Design review of an antibody Fv against the Clostridium botulinum ribonuclease P protein

The antibody covered a strongly basic face of the ribonuclease P protein component of Clostridium botulinum, where a helix rich in arginine and lysine lay beside a sheet with an exposed hydrophobic patch. All structures and binding effects described here were computed, and none was tested by experiment.

Target sequence: MKENKIRKNKEFRHVYRRGKSYSNRLLVLYICKNRCNINRLGVSVSKKVGKSVIRNRVKRLIKESYRLNLDENMKKGYDLVFIARNSSNDRDYKDIESALINLLKKAGIYN

Starting design: VH: QVQLVQSGAEVKKPGSSVKVSCKASGGTFITDLIHWVRQAPGQGLEWMGIIFIVLDETYYNQRFKGRVTITADESTSTAYMELSSLRSEDTAVYYCARRTESPETDDYEAVWGQGTLVTVSS VL: DIVMTQTPLSLSVTPGQPASISCRSSQSLVDINGDNVLHWYLQKPGQSPQLLIYEASNRASGVPDRFSGSGSGTDFTLKISRVEAEDVGVYYCMQDPTDSDTFGQGTKLEIK

Co-folded model of the target and the binder:
């Protein structure tokens, strides 16, 4: 089965435990090989970031940034989990986008 | 090179609590997964729980059912394990351990603290 | 809950001879990526545990090549091709698939 989103808590925990991690001031990325030929996205936001309205906003900014920066040349076959850090609570789209691109480059999957 | 340094040995009375610290150095603490494992005298290793520091999420061995609390403080790069309602059978060496794949070496990393002896006696 | 069973629990070996330790799990240790999330640790006397083998068959950095791991699913083996005096201690298998960790009971290795 092919899906482009990670949905189950068990799948998120697998990536946290087995994946490589990269960080900057706004985001953390965990990345792990999967058995599919596609990349799957998971997004998680710590309760420390804020109330549910703030967390949902940050989650949407990460998802939108990922979607808009997909590149045909990206390496395939990875589960990617982005986690928002506390300092992302008041950032705009451009800040989140820059942070996300930075992590994709650090992970070596974005050309 | 990651190192984990734990707090010193403690002697406790039954019914009390103990809080063991685990200070990390030489790595990026926020991305660490810190496990706690204990070993009673002459016994094997027993997993107690894990904290995913970036999310402040914890998972516990059901055997401890509410007696264990694991926390972390990013500002001091220190993880903590607190065990409450101590009994004599809680006498053990308590270890913290970091187990994650290193982006620098592509190897699975397993770094253990030196252990903290907790003795529970009346 | 996954139960990890090691055999033997104690092993006495003449230096230079091989040793073999078995670990069985009550459930498959194959993760969603097809990897066996079974690891082997050695705890030397008076020391913290140290990693020998990860994911069933990969030697950790600095581990001599006389140590090897094999197996899949529920049955795993650690082999020492030629036991040396420094190999004394307790060997543990451990699983960490996704939800929890579980250790085997340990196998004490002694030199005869």

Binder residues carry the prefix HC for the heavy chain or LC for the light chain, and residues without a prefix belong to the target. Numbering runs sequentially along each chain and follows no antibody scheme.

In the starting model, the first two heavy chain loops covered Y16, V28, Y30 and I83, and the third reached K20. The light chain lay along the helix at H14, R17 and R18. Each step was made on the working design, the best up to that point, and compared with it.

The first step changed V to L at HC position 54, in CDR-H2, where valine rested against V28, Y30 and I83. The modelled interaction got weaker, and valine stayed. Leucine kept V28 and I83 but gave up Y30, while HC F52 shifted its contacts from R17 toward Y30 and I83, and HC E74 lost its salt bridge to R85. The longer side chain probably disturbed a fit that suited compact valine.

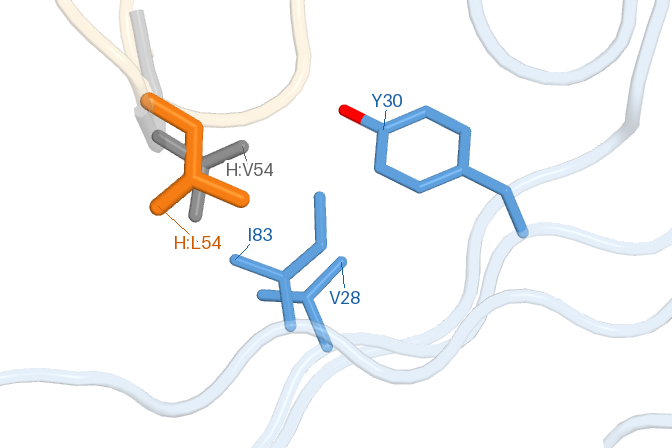
V to L at HC position 54 beside V28, Y30 and I83, with the old side chain in gray, the new one in orange and target residues in blue. Here and below, any dashes link polar atoms that lie close in one sampled model; some don't hold up in repeat predictions, and the text doesn't count them.

The second step changed E to K at HC position 101, in CDR-H3, where glutamate lay against K20. The calculation favored this by a large margin, and it became the working design. Lysine also lay against K20, HC D106 added packing to its salt bridge with that residue, and LC T98 left H14. These small changes did not explain so large a gain, particularly as charge alone would have argued for glutamate.

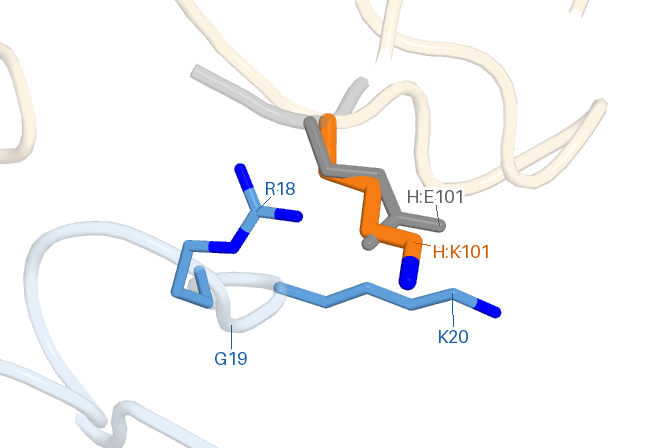
E to K at HC position 101, with R18, G19 and K20.

Next came P to L at LC position 97, a CDR-L3 site with no consistent target contact. The mutation was predicted to be tolerated without benefit and was not kept. Leucine only grazed R18, while salt bridges from LC E55 to R18 and LC D96 to R17 disappeared, as did the hydrogen bond from HC T31 to S21. The contacts did not show why these losses cost so little.

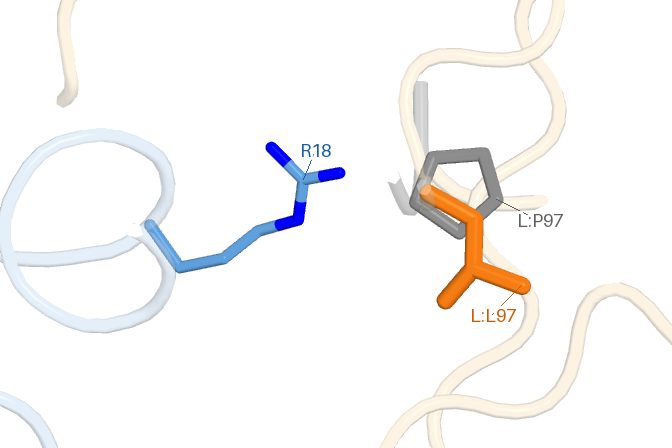
P to L at LC position 97, with R18.

The fourth step changed T to G at HC position 100, in CDR-H3, where threonine had no lasting contact with the target. The modelled interaction got slightly stronger, and glycine was carried forward. It made no lasting contact either, so any explanation was indirect: its freer backbone may have helped the loop settle.

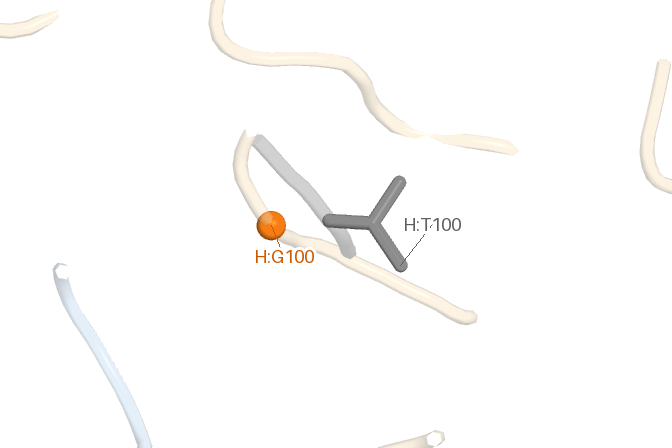
T to G at HC position 100, with no target residue near enough to draw.

The fifth step changed N to A at LC position 33. This CDR-L1 asparagine touched H14 and R35 and hydrogen bonded to the backbone of K33. The mutation was slightly disfavored by the calculation and was dropped. Alanine made only a backbone hydrogen bond to R35, and nearby LC D31 lost its packing against H14. New contacts from LC I32 to K10 and LC D35 to R18 may have partly offset the missing amide.

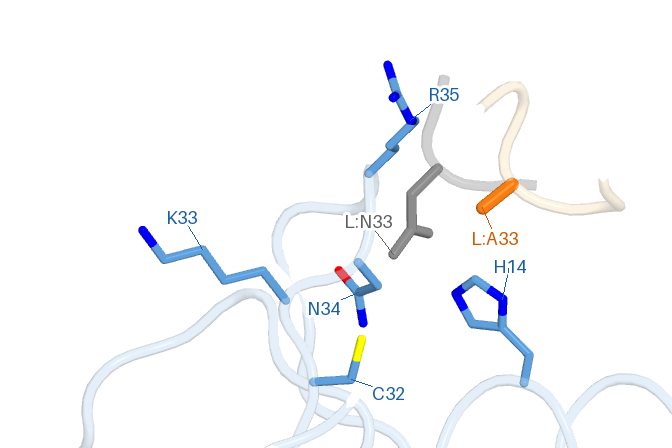
N to A at LC position 33, with H14, C32, K33, N34 and R35.

In CDR-H2, the sixth step changed L to P at HC position 55, where leucine sat against Y16 and I83. This was predicted to be damaging, so leucine remained. Proline reached the same residues, but the salt bridge from HC E74 to R85 and a backbone hydrogen bond between LC T98 and R17 were lost, and HC K101 came near the like charge of R18. The rigid ring may have altered how the antibody sat on the surface.

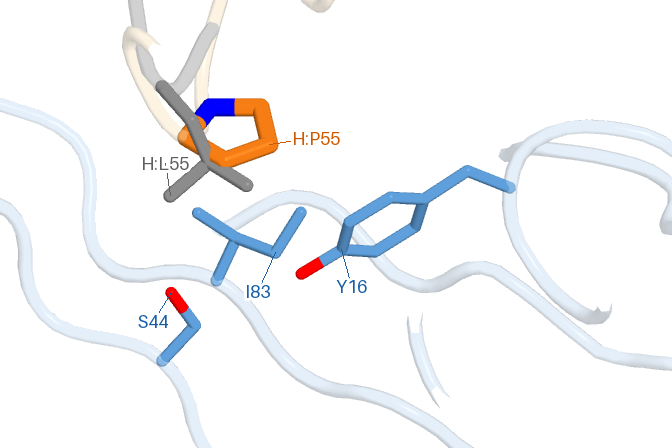
L to P at HC position 55, with Y16, S44 and I83.

The seventh step changed H to W at LC position 39, in CDR-L1, where histidine just brushed R18. The modelled interaction was essentially unchanged, and the mutation was set aside. Tryptophan lay against R18 and LC D35 gained a salt bridge to it, but the hydrogen bonds from HC T31 to S21 and LC T98 to R17 went missing. An indole is a good partner for arginine, so gains and losses may have cancelled.

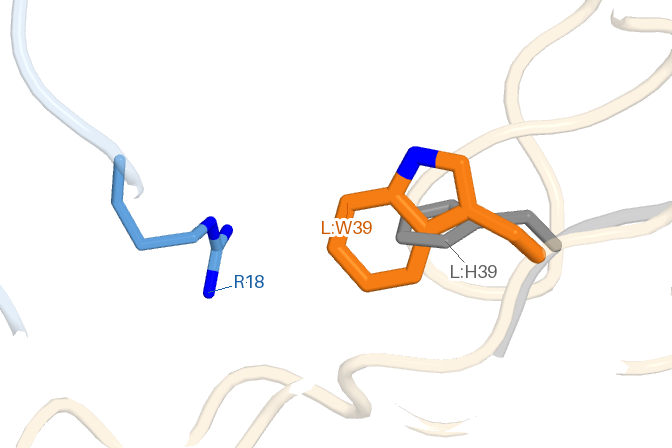
H to W at LC position 39, with R18.

The eighth step changed T to H at HC position 31, in CDR-H1. Threonine touched S21 and V28, hydrogen bonded to S21 and made a backbone hydrogen bond with Y30. The calculation disfavored the change, and threonine was retained. Histidine preserved all those contacts and added packing and a hydrogen bond at S23, while LC N33 lost its packing against R35. The contacts did not readily account for the result, although fitting a ring against the sheet might have introduced strain.

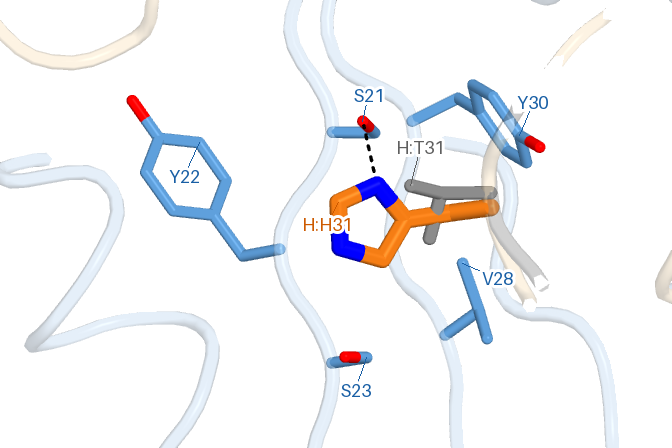
T to H at HC position 31, with S21, Y22, S23, V28 and Y30.

The ninth step combined D to E at HC position 107, in CDR-H3, with P to L at LC position 97. Neither original residue engaged the target consistently. The pair was predicted to be neutral and was not adopted. Glutamate made no lasting contact, and leucine again skimmed R18. HC V54 gained contact with Y30 and HC Y108 bonded to the backbone of R18, perhaps balancing the lost salt bridges from HC D106 to K20 and LC D96 to R17.

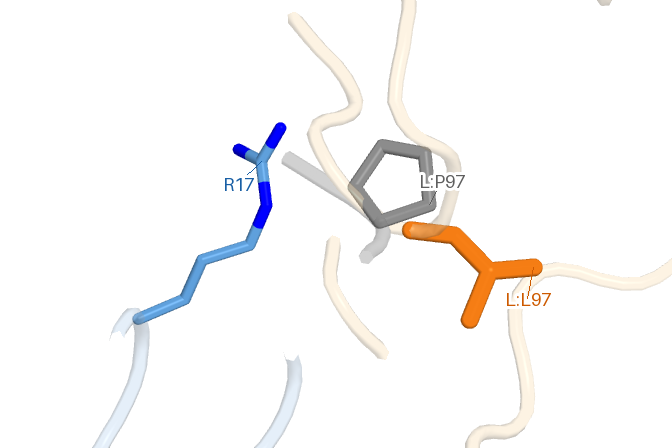
P to L at LC position 97, with R17.

The tenth step paired T to N at HC position 31 with N to K at LC position 33. The threonine had contacted S21, V28 and Y30, and the light chain asparagine H14, K33 and R35. Together the mutations weakened the modelled interaction, and both were discarded. HC N31 hydrogen bonded to S23 in place of S21 and lost V28. LC K33 stretched along C32, K33 and N34 and formed a salt bridge with D79, but also approached the positive charge of R40. The lost threonine contacts or the repulsion could have been responsible, and this step did not separate them.

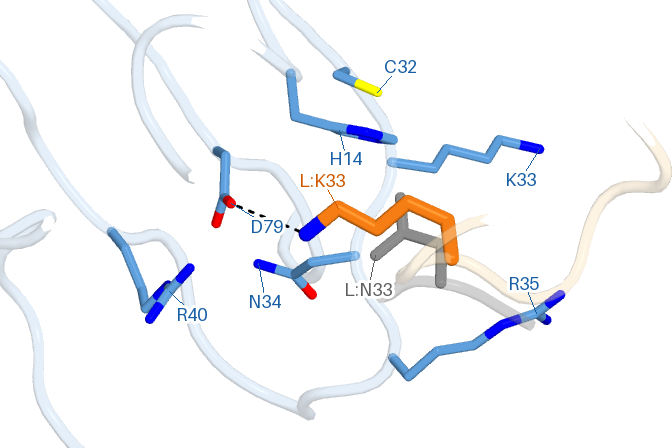
N to K at LC position 33, with H14, C32, K33, N34, R35, R40 and D79.

The eleventh step changed I to W at HC position 30, where the CDR-H1 isoleucine leaned on R85. It was predicted to be severely damaging and was rejected. Tryptophan still met R85, but HC L55 lost I83 and touched S46, and light chain contacts around R17 and R18 rearranged. The bulky indole may have displaced the neighboring loop from the hydrophobic patch while gaining no new partner itself.

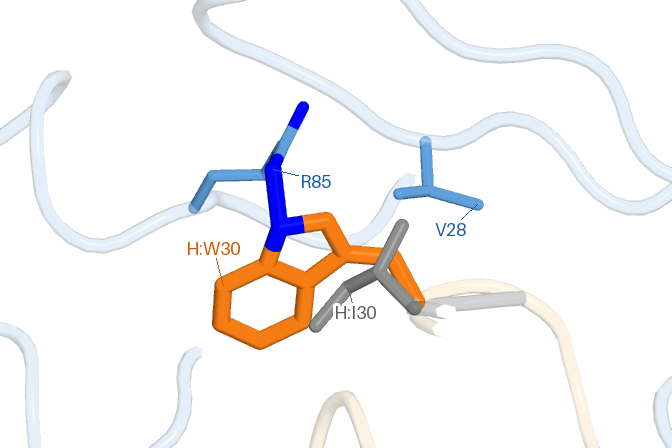
I to W at HC position 30, with V28 and R85.

The twelfth step replaced the same isoleucine beside R85, this time with I to M at HC position 30. The modelled interaction got weaker, and isoleucine stayed. Methionine also touched R85, but HC E74 switched its salt bridge from R85 to K48, and HC L33 lost R17. A flexible, unbranched chain may have supported this edge of the interface less well.

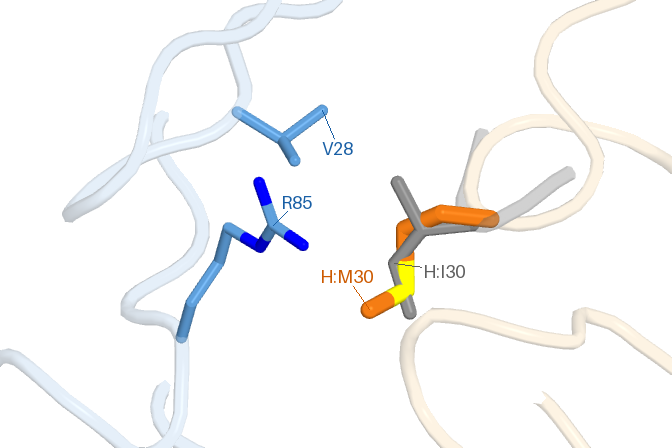
I to M at HC position 30, with V28 and R85.

The thirteenth step combined D to Y at HC position 32, in CDR-H1, with S to P at LC position 100, in CDR-L3. The aspartate had only marginal contact with Y30, and the serine had no regular target partner. The pair was predicted to be advantageous and entered the working design. The new residues engaged the target no more than the old ones, but HC I30 gained V28 and HC L55 gained S44 and S46, while contacts from HC Y59 to R13 and LC T98 to R17 were lost. A change in loop shape or stiffness was a plausible cause, though neither mutation could be credited alone.

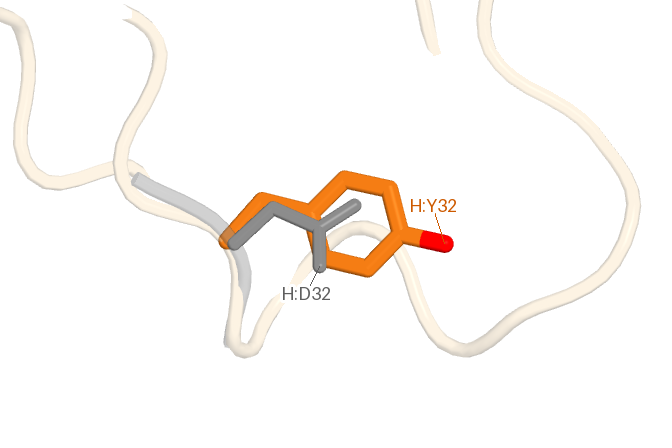
D to Y at HC position 32, with no target residue near enough to draw.

The fourteenth step changed I to Y at HC position 30, where isoleucine now touched both V28 and R85. The calculation showed no clear preference, and the working design stood. Tyrosine kept both contacts and hydrogen bonded to S23 and R85, while HC V54 lost V28, HC T31 lost its packing against S21, and LC D31 lost its hydrogen bond to H14. The new polar bonds may have paid for the ring's bulk, a compensation tryptophan had lacked in the earlier background.

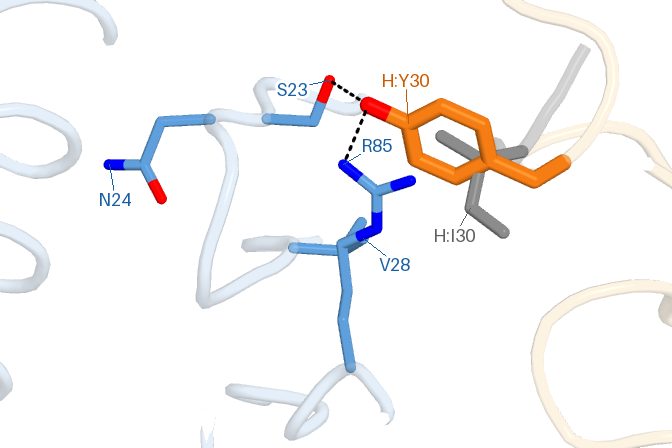
I to Y at HC position 30, with S23, N24, V28 and R85.

The best design overall came from the thirteenth step. It carried D to Y at HC position 32, T to G at HC position 100, E to K at HC position 101 and S to P at LC position 100. Its modelled interaction was far stronger than that of the starting design, and its interface was predicted with confidence.

Final design: VH: QVQLVQSGAEVKKPGSSVKVSCKASGGTFITYLIHWVRQAPGQGLEWMGIIFIVLDETYYNQRFKGRVTITADESTSTAYMELSSLRSEDTAVYYCARRGKSPETDDYEAVWGQGTLVTVSS VL: DIVMTQTPLSLSVTPGQPASISCRSSQSLVDINGDNVLHWYLQKPGQSPQLLIYEASNRASGVPDRFSGSGSGTDFTLKISRVEAEDVGVYYCMQDPTDPDTFGQGTKLEIK

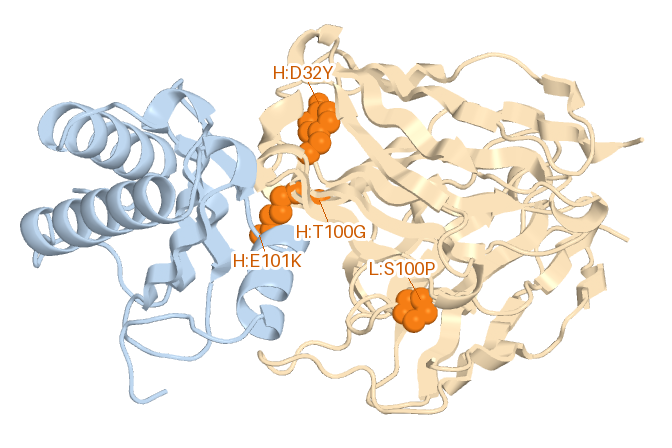
The whole final complex, with the target in pale blue, the binder in pale orange and the side chains that differ from the start as orange spheres.

On the sheet and the adjoining Y16, the predictions favored branched side chains of modest size: HC I30 against V28 and R85, HC T31 bonded to S21, HC V54 on V28 and I83, and HC L55 on Y16 and I83. HC L33 and HC F52 completed that cover. Tyrosine was tolerated at HC position 30, but tryptophan and methionine there were disfavored, as were histidine at HC position 31, leucine at HC position 54 and proline at HC position 55. Near H14 and the backbone of K33, asparagine at LC position 33 was slightly preferred to alanine.

The favored model met the basic surface with carboxylates: HC D56 at K48, HC D106 at K20, LC E55 and LC D96 at R18, LC D99 at R13 and R17, and LC D101 at R17. None of these was mutated, so their importance was inferred from the structure. Charge matching was not a sufficient guide, since lysine was strongly preferred to glutamate at HC position 101, and extra contacts did not reliably help either. Overall, the predictions favored keeping the close-fitting residues on the sheet, avoiding added bulk there, and seeking gains in CDR-H3 and at loop positions just behind the contact surface.